# Reading the interface between a nanobody and an ArsR-type protein

The target, an actinomycete HTH ArsR-type domain-containing protein: MTLTRAERIELLQAVADPVRWAVLEELADTTKCVCDIRKRVPVPANLLSYHLKVLRDTGLVTATRRGRWIDYALADDARRLMHAALPGGPAEGPA

The starting nanobody, numbered sequentially along its chain: QVQLQESGGGLVQAGGSLRLSCAASGNTSILFSMGWYRQAPGKEREFVAAILRSGTTEYADSVKGRFTISRDNAKNTVYLQMNSLKPEDTAVYYCASRLQGYWGQGTQVTVSS

The predicted pose of the binder on its target:
């Protein structure tokens, strides 16, 4: 699937926020629960939940329930999607 | 994982209307961009319409003004209202999660002249 201009813009808008940028950095190489994310991204829990929802809604971050915990990870396609969203990028979505 | 199930297809005379539904279940937090595609016999699958979480829509030129895509986030459902149907709209219609590449099984739409 080819990304539309609107999809590309809205993906980039999701990344272009200081809190969401910091969250993506924390998840770049490892899965973390909310408490671990907050150790390095010190914002109120309700604000972090809002930003995590924005990232999940774009498909850049996945959430997995493990008992009473929610583990967050960078989606397998997240780097490819962010690259595809750039102006002049390959614009290829999933097949 | 996400499962997509289309419904609402059928046989209709030219000029008629149908409303397709795509119900999503599973990890529905990934439903940022949803789309409808169709495939006629002997042809490649083609884009019909898309809707983003923001409500922004996109349509293929062949359906603009006749088809309307919408979504109900409370029900995790996307709709395609198809008006002024033509025989060339005959196809299997597929729902897709555009960024993740999940596909439904398809629903047949047949428009008789």
């Amino acid at each position: 699937m080819t990304l539309t201009r609107a999809e590309r813009i809205e993906l980039l808008q999701a990344v272009a926020d200081p809190v969401r940028w910091a969250v993506l950095e924390e998840l770049a190489d490892t899965t973390k629960c909310v408490c671990d994310i907050r150790k390095r991204v010190p914002v109120p829990a309700n604000l972090l939940s809002y930003h995590l929802k924005v990232l999940r809604d774009t498909g850049l971050v996945t959430a997995t329930r493990r008992g009473r915990w929610i583990d967050y990870a960078l989606a397998d396609d997240a780097r490819r999607l962010m690259h595809a969203a750039l102006p002049g990028g390959p614009a290829e979505g999933p097949a | 994982q996400v499962q997509l199930q289309e419904s609402g297809g059928g046989l209709v005379q030219a000029g008629g209307s149908l409303r397709l539904s795509c119900a999503a279940s599973g990890n529905t937090s990934i439903l940022f961009s949803m789309g409808w595609y169709r495939q006629a016999p002997g042809k490649e699958r083609e884009f019909v319409a898309a809707i983003l979480r923001s409500g922004t829509t996109e349509y293929a030129d062949s359906v603009k003004g006749r088809f309307t895509i919408s979504r109900d986030n409370a029900k995790n459902t996307v709709y395609l209202q198809m008006n002024s149907l033509k025989p060339e709209d005959t196809a299997v219609y597929y729902c897709a999660s555009r960024l993740q590449g999940y596909w439904g099984q398809g629903t047949q739409v047949t428009v008789s002249s």

The site centers on the target's N-terminus and the acidic helical surface around its Glu7, Glu10 and Asp57. The nanobody meets it with all three CDR loops, while framework residues Tyr37 and Trp103 rest against target Met1.

Every structure and binding outcome here comes from computation, not measurement. Each variant is built from, and compared with, the best design so far, called the template. Mutations are always in the nanobody.

## Around target Glu7, Glu10 and Leu11

Do Ser29Ile, Ser33Phe and Ser54Gly together do anything to binding? Yes, they are predicted to weaken it sharply, leaving no reliable pose. In the template, Ser33 hydrogen-bonds to target Glu7 and Ser54 to target Glu10, while Ser29 only grazes the surface. Neither phenylalanine nor glycine has a hydroxyl to offer a carboxylate, which may explain the loss.

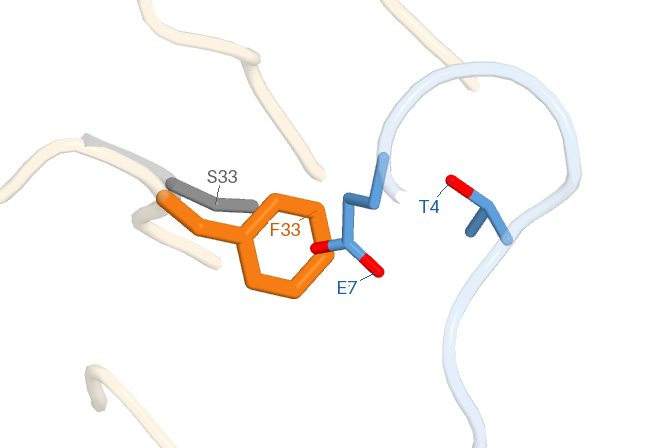
Ser33Phe laid onto the template's pose near target Thr4 and Glu7, with the old side chain gray, the new one orange and target residues blue. In every panel, a dashed line is a polar contact in that particular model; the text counts only contacts that most of the models share.

How does a variant with Ser54Asp, Thr56Gln and Leu99Arg fare? Far worse in the prediction, with no clear binding position. Thr56 has little contact to lose, but Asp54 would set a negative charge beside target Glu10, and Arg99 replaces a hydrophobic partner of target Leu11. Either could be costly.

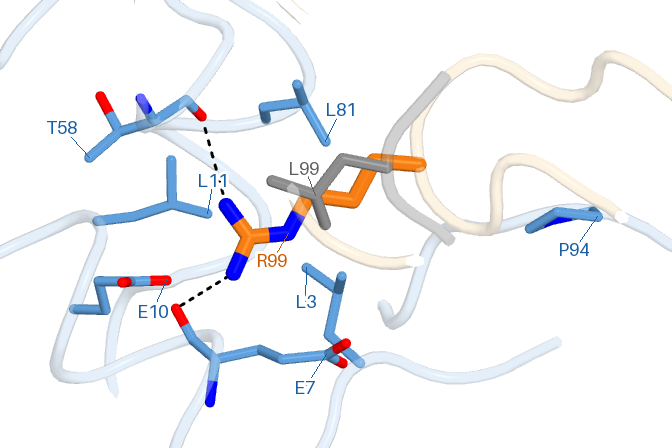
Leu99Arg, with target residues including Leu3, Leu11 and Leu81.

Is it fair to claim that Ser29Asn with Leu99Phe makes a better binder? No, it is predicted to bind worse, and its placement is uncertain. Phenylalanine keeps position 99 hydrophobic, but its rigid ring may fit less well against target Leu11. The change at Ser29, which skims target Arg56 and Asp57, could also contribute.

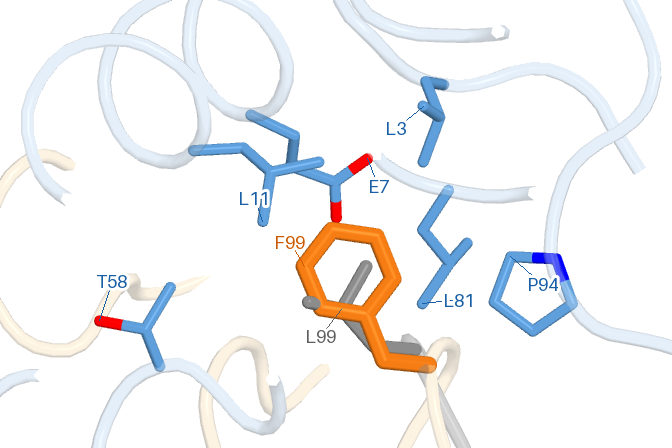
Leu99Phe, with target residues including Leu11, Thr58 and Leu81.

## CDR3 and the target's N-terminus

Do Phe32Tyr and Arg98Tyr weaken or strengthen the grip? They greatly weaken the modelled grip, and no dependable pose emerges. Arg98 lies against target Met1, hydrogen-bonds to the target's Thr2 backbone and forms a salt bridge with its Glu7. Tyrosine cannot supply that charge. Tyr32, meanwhile, adds a hydroxyl where Phe32 fits against target Glu10, Asp57 and Thr58.

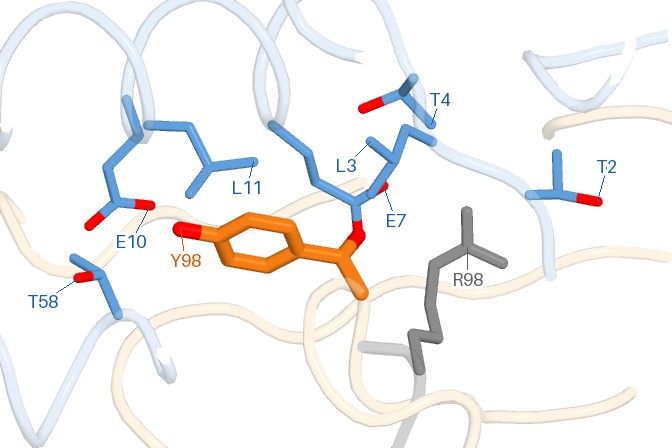
Arg98Tyr, with target residues including Thr2, Thr4 and Glu7.

Is binding gained or reduced with Leu31Pro and Arg98Ile? Predicted binding is much reduced, and the complex is poorly defined. Isoleucine can make neither of Arg98's polar interactions. Leu31 has no consistent target contact, although a proline there could reshape CDR1.

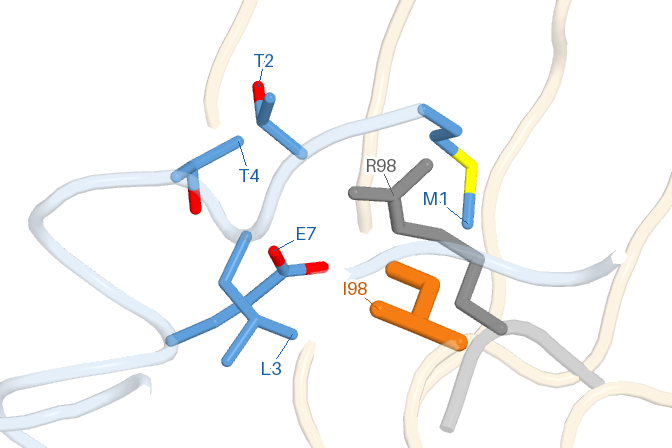
Arg98Ile, with target Met1, Thr2, Leu3, Thr4 and Glu7.

Do Ser97Glu, Arg98Ser and Gln100Lys represent an improvement? No, they bring a large computed regression, without a trustworthy pose. Ser97 and Gln100 only brush the target, so the obvious loss is again the salt bridge from Arg98 to target Glu7. That points to Arg98 as an anchor, though it is never mutated alone.

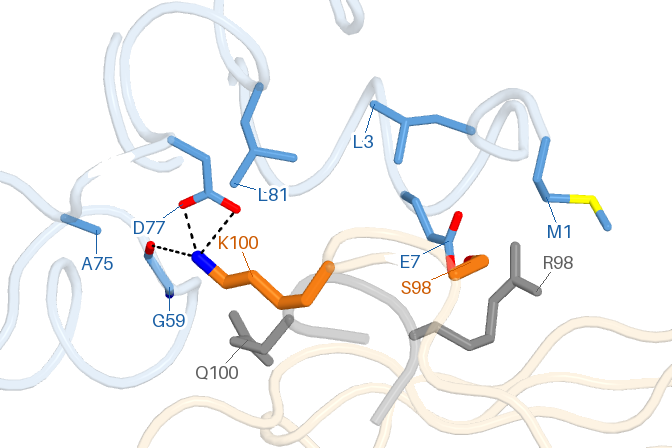
Arg98Ser and Gln100Lys, with target residues including Glu7, Gly59 and Asp77.

## CDR3 and CDR2 near target Asp57 and Gly59

Does Gln100Arg do anything to binding? Yes, it strengthens predicted binding. Glutamine makes only glancing contact with target Thr58, Gly59 and Pro94. Arginine settles against target Gly59, hydrogen-bonds to its backbone and forms a salt bridge with target Asp77. Its length and positive charge appear to suit this spot, and the variant becomes the template.

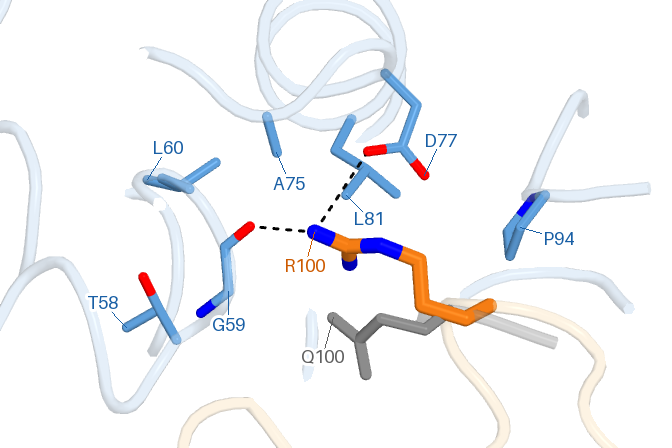
Gln100Arg, with target residues including Thr58, Gly59 and Asp77.

How does the Arg53Ile and Ala96Val variant compare? It is predicted to fare worse. Arg53 has a mixed environment, forming a salt bridge with target Asp57 while sitting near the like charge of target Lys53. Ile53 removes both interactions, still touches target Asp57 and gains a backbone hydrogen bond to target Glu10. Position 96 grazes target Met1 either way. The lost salt bridge may outweigh the gains.

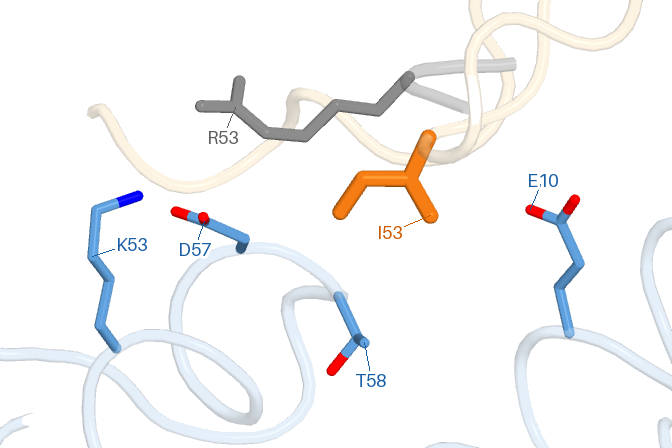
Arg53Ile, with target Glu10, Lys53, Asp57 and Thr58.

Would you agree that Arg53Ile, Ala96Val and Gly101Asp together make a better binder? Yes, the prediction is better binding, and all three carry forward. Ile53 again rests against target Asp57 and Val96 stays marginal, but Asp101 makes real contact with target Met1, which glycine hardly reaches.

Only Gly101Asp separates this variant from the previous one, so it earns the credit in this background. It may help by adding contact surface or by steadying a flexible part of CDR3.

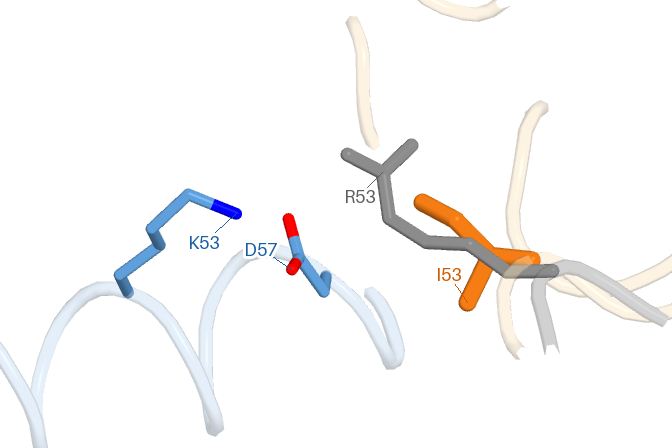
Arg53Ile, with target Lys53 and Asp57.

Do Ser54Gly, Val96Ala and Arg100Gln loosen or tighten the grip? They loosen it considerably in the model, and no convincing pose remains. Gly54 gives up the hydrogen bond to target Glu10, while Gln100 undoes the substitution that links CDR3 to target Gly59 and Asp77. Those losses probably matter more than trimming the peripheral Val96.

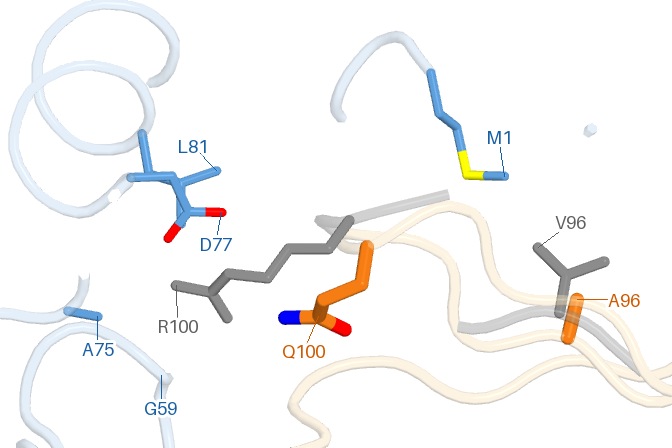
Arg100Gln and Val96Ala, with target residues including Met1, Gly59 and Asp77.

## CDR1, CDR2 and the edges of the site

Is binding gained or reduced with Thr28Ile? It is predicted to be greatly reduced, with no well-defined pose. Thr28 only skims target Arg56, so the contacts do not explain a drop this large.

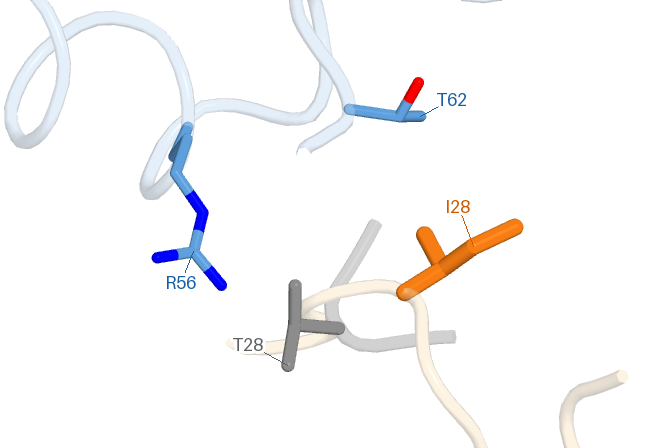
Thr28Ile, with target Arg56 and Thr62.

Is the Ser29Asn, Leu52Val and Val96Leu variant an improvement? No, it is a predicted regression. Val52 keeps leucine's partners, target Ala6, Glu7 and Glu10, and Asn29 brushes a wider patch than serine. Leu96 now reaches target Met1, and the nanobody's Thr56 meets target Ala6. The shorter valine may fill its space less well, but the contacts show no clear cause.

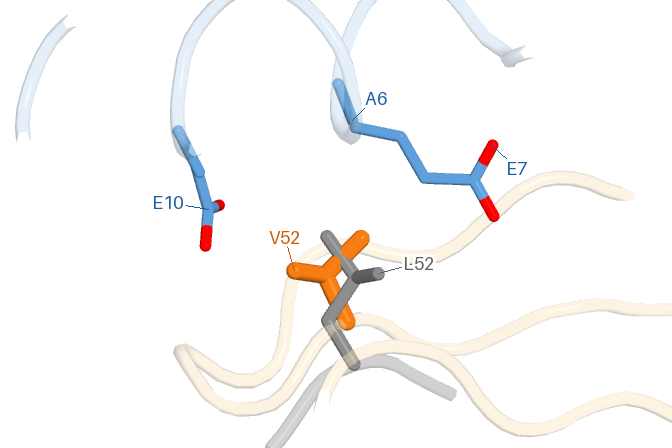
Leu52Val, with target Ala6, Glu7 and Glu10.

Does Glu58Asp affect binding at all? Not really, it is predicted to be about neutral, and the template keeps Glu58. Glutamate just grazes target Thr4, and the shorter aspartate has no lasting contact. That touch seems to contribute little.

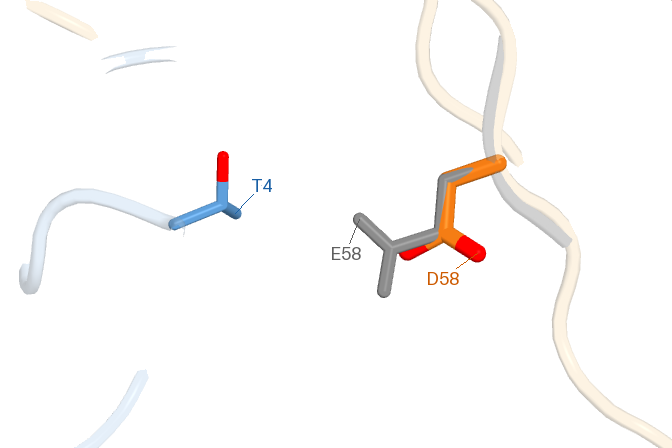
Glu58Asp, with target Thr4.

How does Ser29Pro fare against the template? Far worse, according to the prediction. Serine's faint contact with target Gly59 disappears, and other contacts shift. The nanobody's Thr56 loses a hydrogen bond to target Glu10, Ile53 and Ser54 gain backbone bonds to that glutamate, and Arg98 presses against target Glu7. Proline's restricted backbone may alter CDR1 enough to reseat the whole binder.

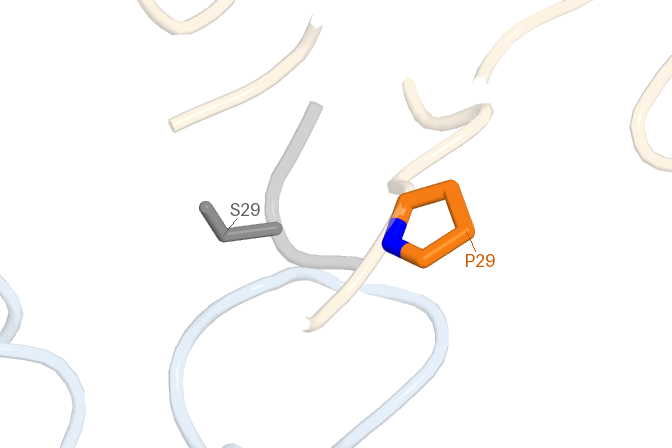
Ser29Pro, with the old binder laid onto the new pose and no target residue close enough to draw.

Does the claim that Ser29Arg with Ser54Asn binds better hold up? No, it is expected to bind much worse, and cannot be placed with confidence. Arginine adds bulk and charge where serine just brushes target Gly59. Asparagine can donate hydrogen bonds, but may not reproduce the geometry between Ser54 and target Glu10.

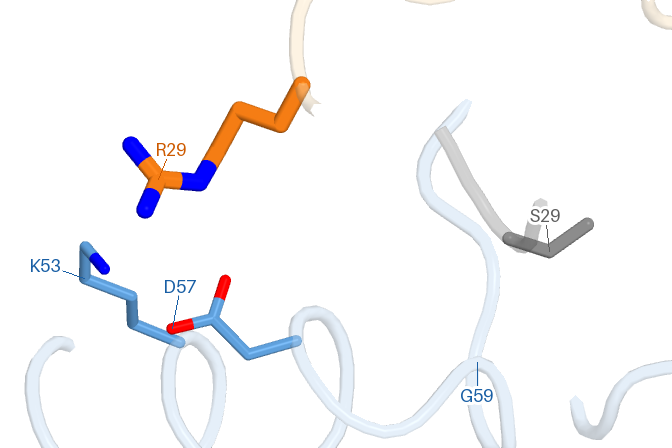
Ser29Arg laid onto the template's pose, with target Lys53, Asp57 and Gly59.

Do Thr28Ile and Ile30Asn weaken or strengthen the grip? They strengthen the predicted grip, and the pair joins the template. Ile28 loses threonine's faint touch on target Arg56, and position 30 has no consistent contact before or after.

Since Thr28Ile alone scores so poorly in the same template, Ile30Asn makes the difference here, though it is never tried by itself. The contacts do not say why. Moving a hydrophobic side chain from position 30 to 28 may change how CDR1 folds.

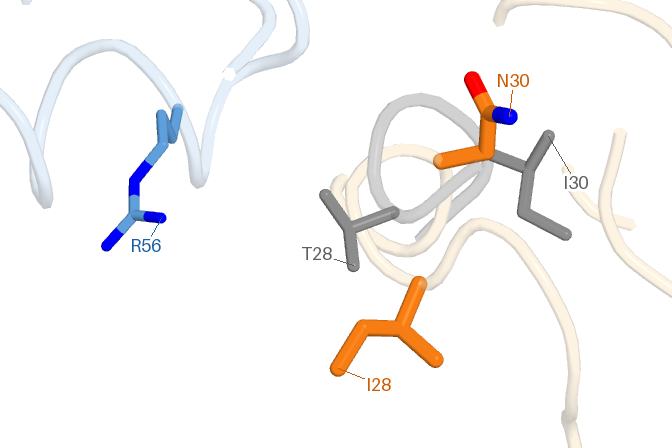
Thr28Ile and Ile30Asn, with target Arg56.

Is binding gained or reduced with Phe32Leu and Leu52Val? Computed binding is sharply reduced. Phe32 spans target Glu7, Glu10, Leu11, Asp57 and Thr58, whereas leucine no longer reaches that aspartate. Val52 retains its partners and Ser29 gains contact with target Arg56, but the nanobody's Thr56 loses its hydrogen bond to target Glu10. Shrinking both central side chains probably loosens the fit.

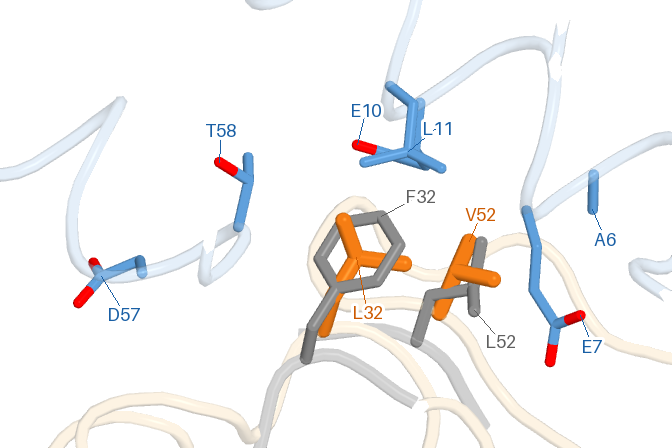
Phe32Leu and Leu52Val, with target residues including Glu7, Glu10, Leu11 and Asp57.

Do Ser29Arg, Arg100Pro and Asp101Ser improve on the template? No, they give a large predicted regression. Pro100 loses the links to target Gly59 and Asp77, Ser101 retreats to a light touch on target Met1, and Arg29 only grazes target Thr62. Elsewhere, Asn30 gains a hydrogen bond to target Asp57, and Glu58 bonds to target Thr4 and contacts target Ala6. These additions apparently cannot offset the losses in CDR3.

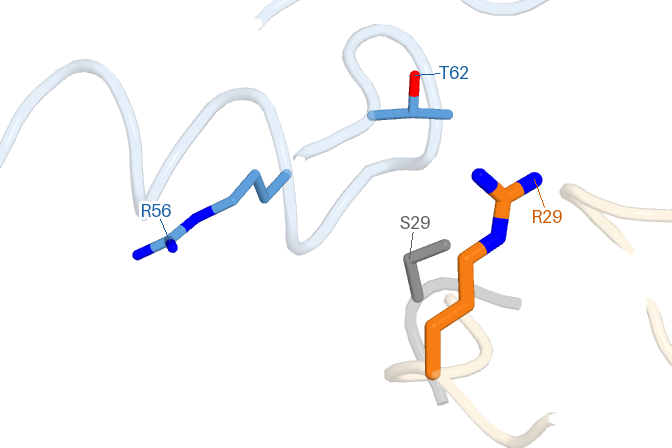
Ser29Arg, with target Arg56 and Thr62.

## The whole interface

The best design carries Thr28Ile, Ile30Asn, Arg53Ile, Ala96Val, Gln100Arg and Gly101Asp. It is predicted to bind far better than the starting nanobody, with moderate confidence in the modelled interface.

Its sequence: QVQLQESGGGLVQAGGSLRLSCAASGNISNLFSMGWYRQAPGKEREFVAAILISGTTEYADSVKGRFTISRDNAKNTVYLQMNSLKPEDTAVYYCVSRLRDYWGQGTQVTVSS

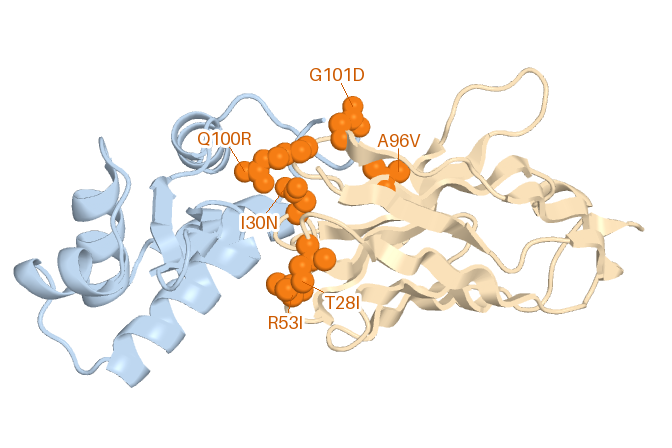
The final complex, with the target pale blue, the binder pale orange and side chains that differ from the start as orange spheres.

## What this target wants

The predictions favor a binder that answers the target's acidic residues with well-placed positive charges and hydroxyls. Arg98 pairs with target Glu7 and the target's Thr2 backbone, and Arg100 with target Asp77 and its Gly59 backbone. Ser33 hydrogen-bonds to target Glu7, while Ser54 and Thr56 do the same for target Glu10. Not every salt bridge is required, as the final design has isoleucine at position 53.

Between these polar contacts, the models favor hydrophobic side chains of the original size: Phe32 at the center, Leu52 against the target's first helix, and Leu99, which ends up against target Leu81. Tyr37 and Asp101 lie against target Met1. Much of this evidence comes from combined mutations, with the clearest support for Arg100 and Asp101.

The predictions argue against removing either CDR3 arginine, replacing the serines that face the glutamates, or shrinking the central hydrophobic residues. They also call for care in CDR1, even where it hardly meets the target: avoid proline at position 29, and use Ile28 only alongside Asn30.